Client: The target is the bacterial flagellar protein FlbD: MVILKRINGKEFVLNSDLIEFIEATPDTIVTLTNGKKIVVKETVEEVIDKVINYKREIYKSLLNIGNEV

The starting nanobody, numbered sequentially like the target, is: QVQLVESGGGSVQPGGSLRLSCVVSGYTSGVIEVGWFRQVPGKGLEWVSGILWSDGGTYYADSVKGRFTISQDNAKNTVYLQMNSLKPEDTAMYYCAALHYNREPKTLRRYWGKGTQVTVSS

A model of the two together, with the target as the first chain:
């Protein structure tokens, strides 16, 4: 789960497992597996970082740090 | 592009086991996570399990925790889903999917296999 912001700054929670496609044109648009589209304030890279960091922090709290390759 | 080929589906009795395989090929350097989804006809997709490609962190939906185990063989670019204690409710088309990051243009996209059928019936 990641916290994202709509363009107006309002926060919401997204289940990152439901992400189908993210692109910027120029706004960042998140397309979900059900076809719903959400415009978010974060850049594509910021969304990716949030997803990766969340999953890695959960995994690290259970186990020692693994290789990032 | 990323290609995924599933195998290992079939019919089993309740309580039985199956092992699904997913071979990931193509431009895999940007793959972040590989996972499994399932779909019962007439219902939406349900996320089942995922594994982080780089460090092997594993995640499960509550409905399969303790029964399913996801794993990877990095040397073969293959992800496995060991399904134990199967129930009729697990009957579905199972899809392997890879979450892939492309740097230019910056995009995140999920790629899908064709699916493999799992049927659990008495």
């Amino acid at each position: 789960m990641v916290i994202l912001k709509r363009i107006n700054g309002k926060e919401f929670v997204l289940n990152s497992d439901l992400i189908e496609f993210i692109e910027a044109t120029p706004d960042t648009i998140v397309t979900l597996t059900n076809g719903k589209k959400i415009v978010v304030k974060e850049t594509v890279e910021e969304v990716i970082d949030k997803v990766i960091n969340y999953k890695r922090e959960i995994y690290k709290s259970l186990l020692n740090i693994g290789n990032e390759v | 592009q990323v290609q995924l080929v599933e195998s290992g589906g079939g019919s089993v009795q309740p309580g039985g086991s199956l092992r699904l395989s997913c071979v990931v090929s193509g431009y895999t350097s940007g793959v972040i996570e590989v996972g499994w989804f399932r779909q019962v006809p007439g219902k939406g997709l349900e996320w089942v399990s995922g594994i982080l490609w780089s460090d092997g962190g594993t995640y499960y939906a509550d409905s399969v925790k303790g029964r399913f185990t996801i794993s990877q063989d990095n040397a073969k670019n293959t992800v496995y889903l060991q399904m134990n204690s199967l129930k009729p409710e697990d009957t579905a088309m199972y899809y392997c999917a890879a979450l892939h990051y492309n740097r230019e243009p910056k995009t995140l996209r999920r790629y899908w296999g064709k699916g493999t059928q799992v049927t659990v019936s008495s």

Consultant: Every structure and binding outcome here comes from computation rather than measurement.

Client: If the D55E variant were made, would it lose grip on the target?

Consultant: Yes, its predicted grip loosens greatly. Asp55 in CDR2 forms a salt bridge with target Arg56. The longer glutamate keeps that bridge and adds contacts with target Arg56 and Tyr59, so the contacts don't explain the drop. The starting design remains the current lead.

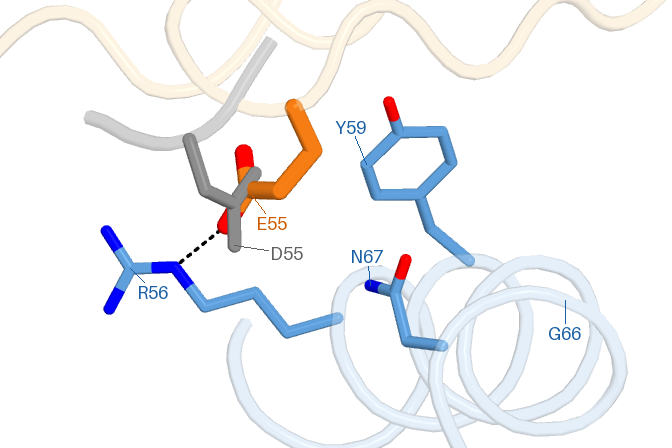
D55E beside target Arg56 and Tyr59, with the old side chain gray, the new one orange and target residues blue. Throughout, dashed lines are the polar contacts of just the one model drawn; the text counts only contacts that most of the models share.

Client: Would Y59Q disrupt binding?

Consultant: Yes, modelled binding weakens. The binder's own Tyr59, in CDR2, rests against target Lys55 and Ile58 and hydrogen-bonds to the Lys55 backbone. Glutamine keeps only the Ile58 contact, suggesting that a polar amide covers this patch less well.

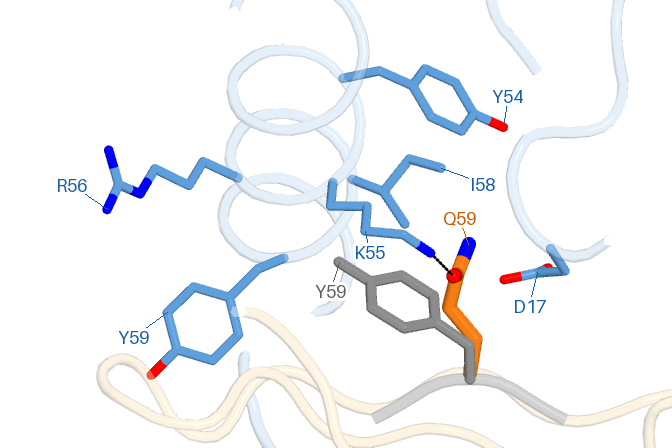
Y59Q near target Lys55 and Ile58.

Client: Is the variant with E33Q, L52E and R110G an improvement over the current lead?

Consultant: No, it's predicted to be a big step backward, with no reliable docked position. In the lead, Glu33 of CDR1 forms a salt bridge with target Lys55, which Leu52 of CDR2 also touches. Arg110 of CDR3 hydrogen-bonds to the target backbone at Ser16, Asp17, Ile19 and Glu20. Any of the swaps could be responsible.

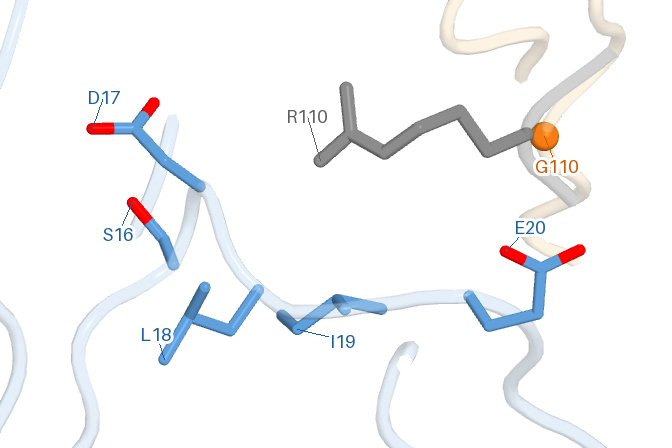
R110G laid onto the earlier design's pose, beside target Ser16 through Glu20.

Client: Can you help me understand how R110L alone affects recognition of the target?

Consultant: Predicted recognition suffers badly, and the binder cannot be placed with confidence. Leucine's side chain has no hydrogen-bond donors, so it probably cannot replace arginine against the target backbone around Ser16 and Ile19.

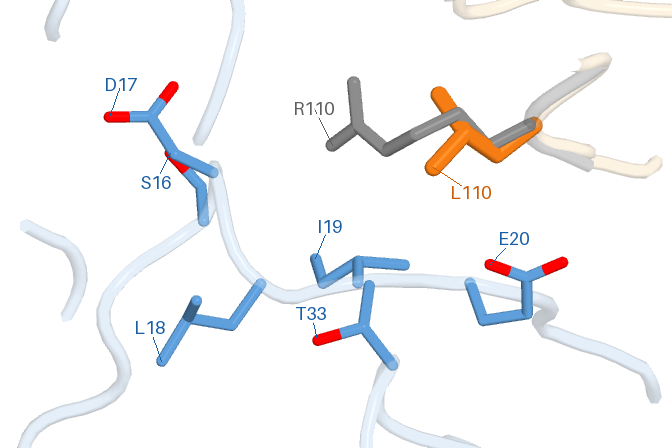
R110L laid onto the earlier design's pose, near target Ser16, Asp17, Ile19 and Glu20.

Client: Hypothetically, would I32L with T107Q make binding worse or better?

Consultant: Better, by prediction, and this becomes the current lead. In CDR3, Gln107 keeps threonine's contacts with target Phe21 and Glu23, and its longer side chain adds a hydrogen bond to Glu23. In CDR1, Leu32 only grazes target Ile48 and Ile52, whereas isoleucine sat against Ile52. Binder Tyr101 also gains contact with target Val44. The new hydrogen bond may help, but neither swap is tested alone.

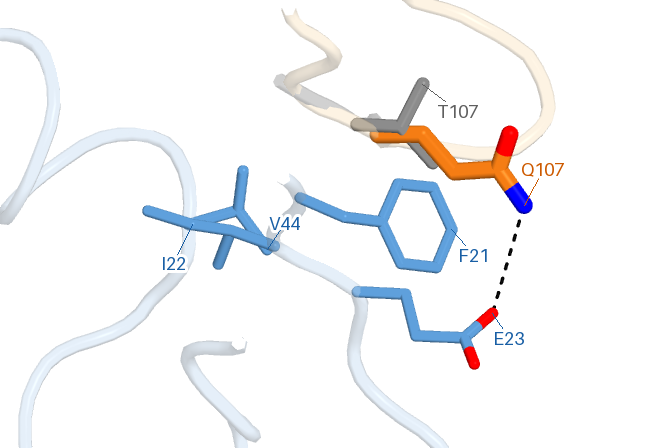
T107Q beside target Phe21 and Glu23.

Client: Would a Y59L variant lose grip?

Consultant: No, its grip is expected to tighten, and the swap is carried forward. In the lead, binder Tyr59 leans only on target Lys55, while leucine reaches both Lys55 and Ile58. A compact nonpolar side chain seems to suit the isoleucine and the lysine's carbon stem, although binder Arg110 loses its hydrogen bond to target Asp17.

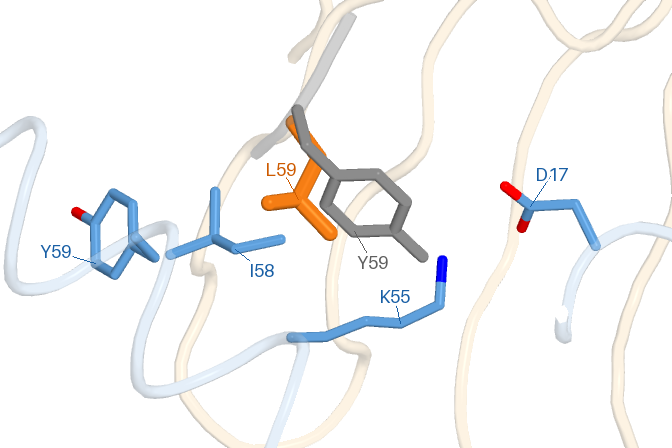
Y59L beside target Lys55 and Ile58.

Client: Would L32F, Y101F and L108I together disrupt binding?

Consultant: Yes, computed binding declines. Binder Phe32 adds target Lys55 to its Ile52 contact. In CDR3, Ile108 keeps leucine's backbone pairing with target Ile22 and its packing against Ile22 and Ile48, adding Val47. Phe101, lacking tyrosine's hydroxyl, loses a hydrogen bond to target Glu45 and shifts from Val44 toward Val51 and Ile52. That is one plausible cost, but binder Leu52 and Leu59 also lose touch with target Lys55.

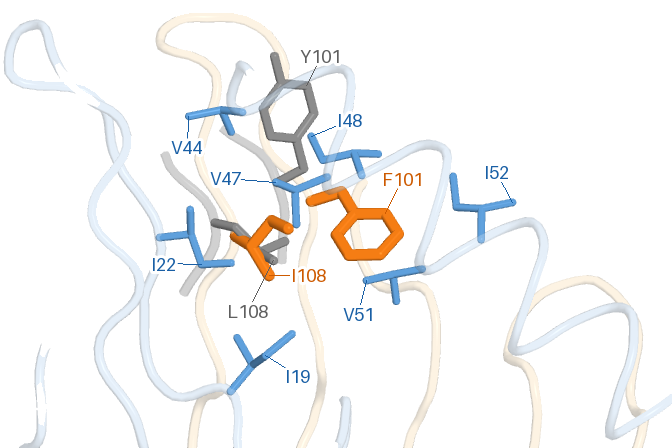
L108I and Y101F among target Ile22, Val44, Val47, Ile48, Val51 and Ile52.

Client: Is T58R with R110V an improvement over the current lead?

Consultant: No, it's a large predicted setback, without a trustworthy bound arrangement. Thr58 in CDR2 only brushes target Tyr59 and Leu62. Losing Arg110's side-chain hydrogen bonds is the likelier cause, given R110L, though T58R may contribute.

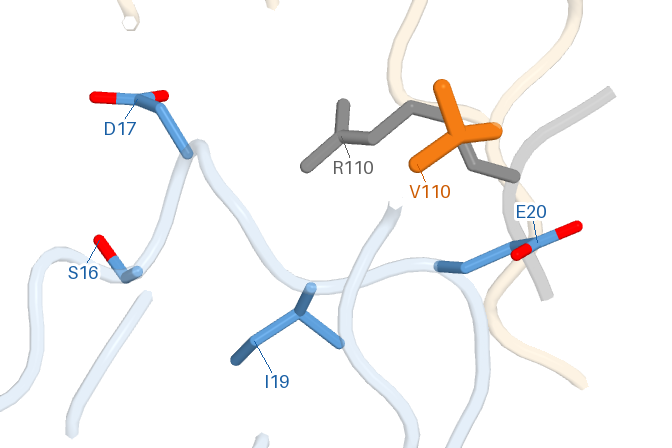
R110V near target Ser16, Asp17, Ile19 and Glu20.

Client: What effect do E33Y, G57A and P105R have on recognition?

Consultant: Modelled recognition improves, and all three join the current lead. Binder Tyr33 gives up the salt bridge to target Lys55 but still lies against it, and removes a negative charge near target Asp17. In CDR2, Ala57 settles against target Tyr59, which glycine scarcely reached. Position 105 in CDR3 makes no lasting contact either way, and neighbouring Lys106 loses its salt bridge with target Glu45. Less repulsion and extra packing may outweigh the lost bridges, but the credit can't be divided.

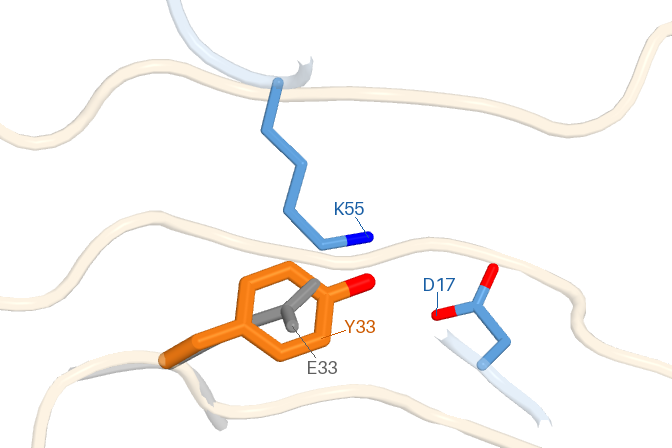
E33Y beside target Asp17 and Lys55.

Client: Would D55E with Y101R make binding worse or better?

Consultant: Neither, as predicted, so the lead stands. Binder Glu55 keeps the bridge to target Arg56. Arg101 trades tyrosine's hydrogen bond to target Glu45 for a salt bridge, retaining contact with Ile48 but not Val44. Since D55E alone hurts the starting design, either Arg101 compensates or the newer background tolerates it.

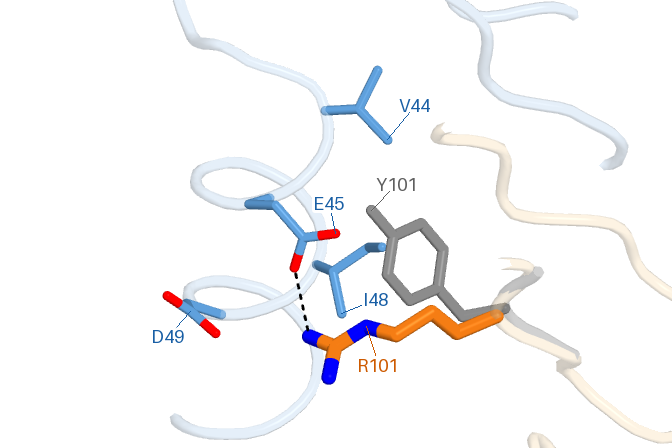
Y101R near target Val44, Glu45 and Ile48.

Client: If L99Y were made, would the binder lose grip?

Consultant: Yes, its computed grip loosens. Leu99 in CDR3 hardly reaches target Ile19. Tyrosine presses against it and hydrogen-bonds to the backbone of Ser16 and Ile19. Binder Arg110 gains a salt bridge to target Glu20 but loses its Ser16 bond and Asp17 contact, so the two side chains may compete for one site.

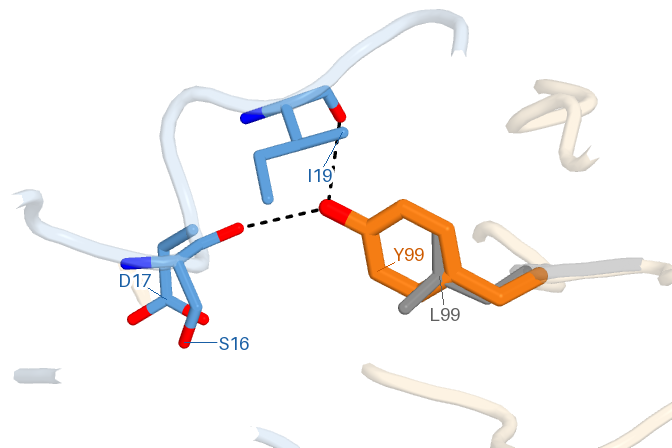
L99Y beside target Ser16, Asp17 and Ile19.

Client: Would R110S disrupt binding?

Consultant: Yes, predicted binding is severely disrupted. Serine keeps the hydrogen bonds to the target backbone at Ile19 and Glu20, but loses the Ser16 bond and the packing against Asp17 and Glu20. Framework Trp112 also loses its bond to target Glu20. Polarity apparently isn't enough without arginine's reach or charge.

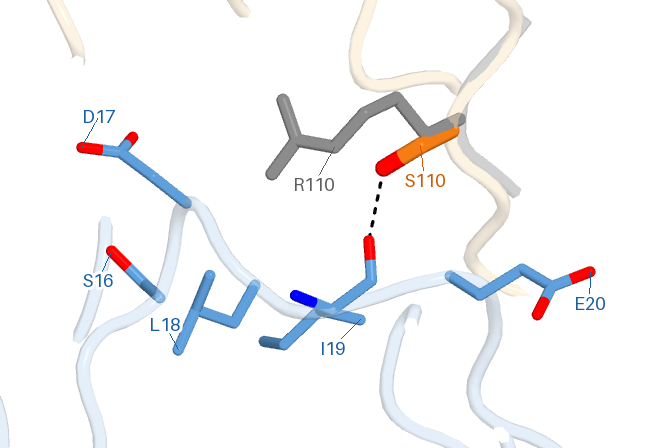
R110S beside target Ser16 through Glu20.

Client: Do L32D, T58N and K106G improve on the current lead?

Consultant: No, modelled binding falls sharply, and no dependable complex emerges. All three original residues touch the target only lightly: Leu32 at Ile48 and Ile52, Thr58 at Tyr59, and Lys106 at Ile22, Glu23 and Val44. A charge beside the isoleucines could be costly, or glycine could loosen CDR3, but both are conjecture.

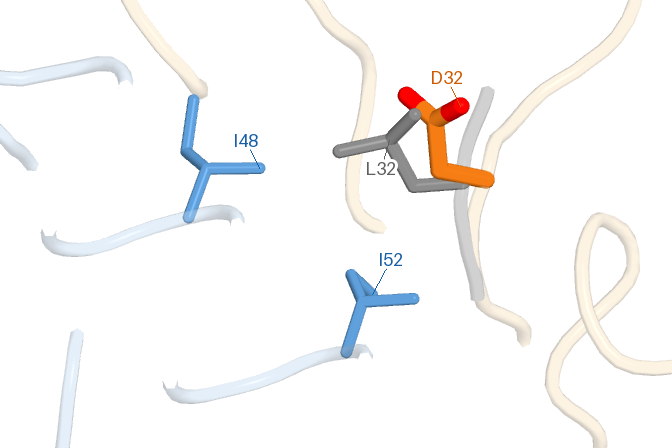
L32D laid onto the earlier design's pose, near target Ile48 and Ile52.

Client: How do D55Y, Y101K and R109T affect recognition?

Consultant: Recognition is expected to suffer greatly, with the binder's placement uncertain. Tyrosine cannot keep Asp55's salt bridge to target Arg56, lysine lacks the ring Tyr101 lays against target Val44 and Ile48, and threonine is much shorter than CDR3's Arg109, which lies along target Phe21. Their separate costs are unknown.

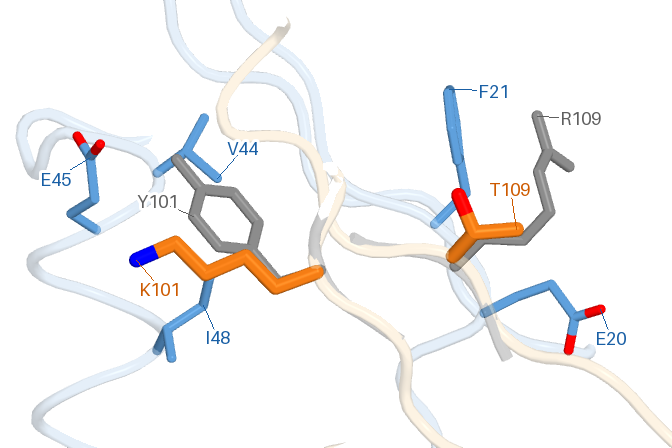
Y101K and R109T laid onto the earlier design's pose, near target Phe21, Val44, Glu45 and Ile48.

Client: Hypothetically, would Y33T make binding worse or better?

Consultant: Far worse, in the prediction. Threonine still touches target Lys55, while binder Arg110 loses contact with target Asp17 and binder Ser54 gains a hydrogen bond to target Arg56. The tyrosine ring may fill the space better, but these contacts don't account for so large a loss.

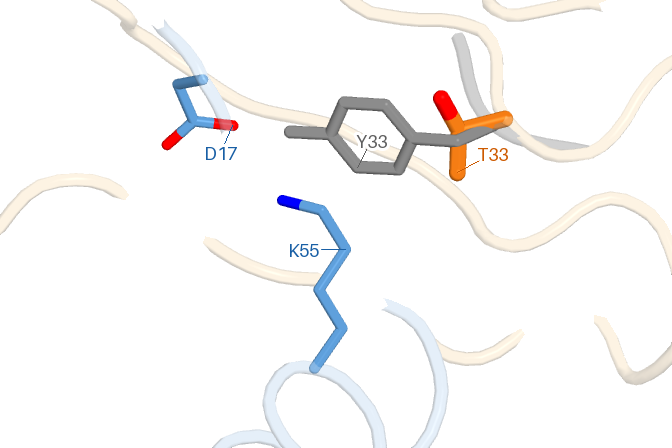
Y33T beside target Asp17 and Lys55.

Client: Would a variant with S54T, Q107K and L108E lose grip?

Consultant: Yes, its modelled grip loosens drastically, leaving no convincing docked structure. Ser54 in CDR2 only skims target Arg56, while Gln107 hydrogen-bonds to target Glu23 and Leu108 nestles against target Ile22 and Ile48. Burying glutamate between those isoleucines is a likely problem, though the other swaps may share the blame.

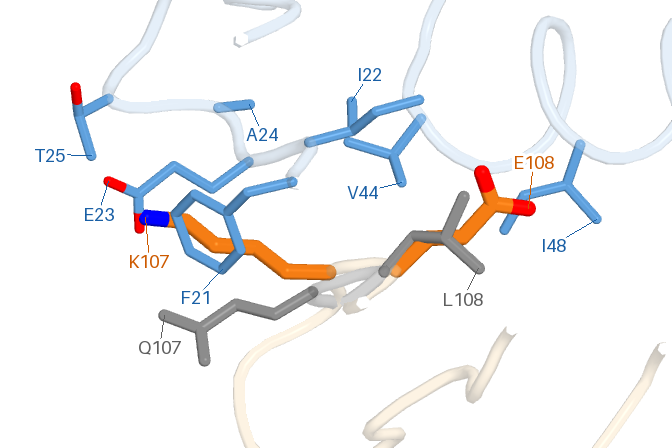
L108E and Q107K laid onto the earlier design's pose, near target Phe21, Ile22, Glu23 and Ile48.

Client: Which design comes out best overall?

Consultant: The one carrying I32L, E33Y, G57A, Y59L, P105R and T107Q, which has a confidently modelled interface and is predicted to bind far better than the start. Its sequence is: QVQLVESGGGSVQPGGSLRLSCVVSGYTSGVLYVGWFRQVPGKGLEWVSGILWSDGATLYADSVKGRFTISQDNAKNTVYLQMNSLKPEDTAMYYCAALHYNRERKQLRRYWGKGTQVTVSS

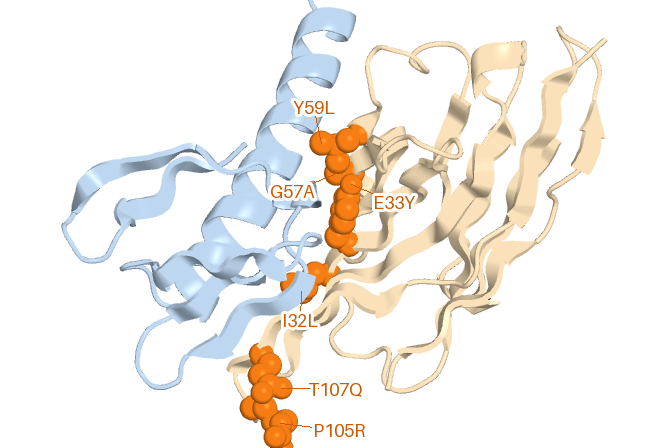
The final complex, with the target pale blue, the binder pale orange and side chains that differ from the start as orange spheres.

Client: What does this target want from a binder?

Consultant: The predictions favor a CDR3 that pairs with the target's strand, backbone to backbone, through Leu108 at target Ile22 and Arg110 at target Glu20. Arginine at 110 is the clearest preference, reaching the target backbone at Ser16 and Ile19. With evidence only from combined swaps, they also favor nonpolar Leu108 against target Ile48, hydrogen-bond donors Gln107 and Tyr101 facing target Glu23 and Glu45, and the long Arg109 along target Phe21.

Along the target helix bearing Lys55, Arg56, Ile58 and Tyr59, they favor binder Tyr33 over threonine and Leu59 over tyrosine or glutamine, accompanied by nonpolar Leu52, small Ala57 and acidic Asp55. They argue against replacing Arg110 or crowding it with tyrosine at 99 and, more tentatively, against acids at binder positions 32 and 108, which face the target's isoleucines.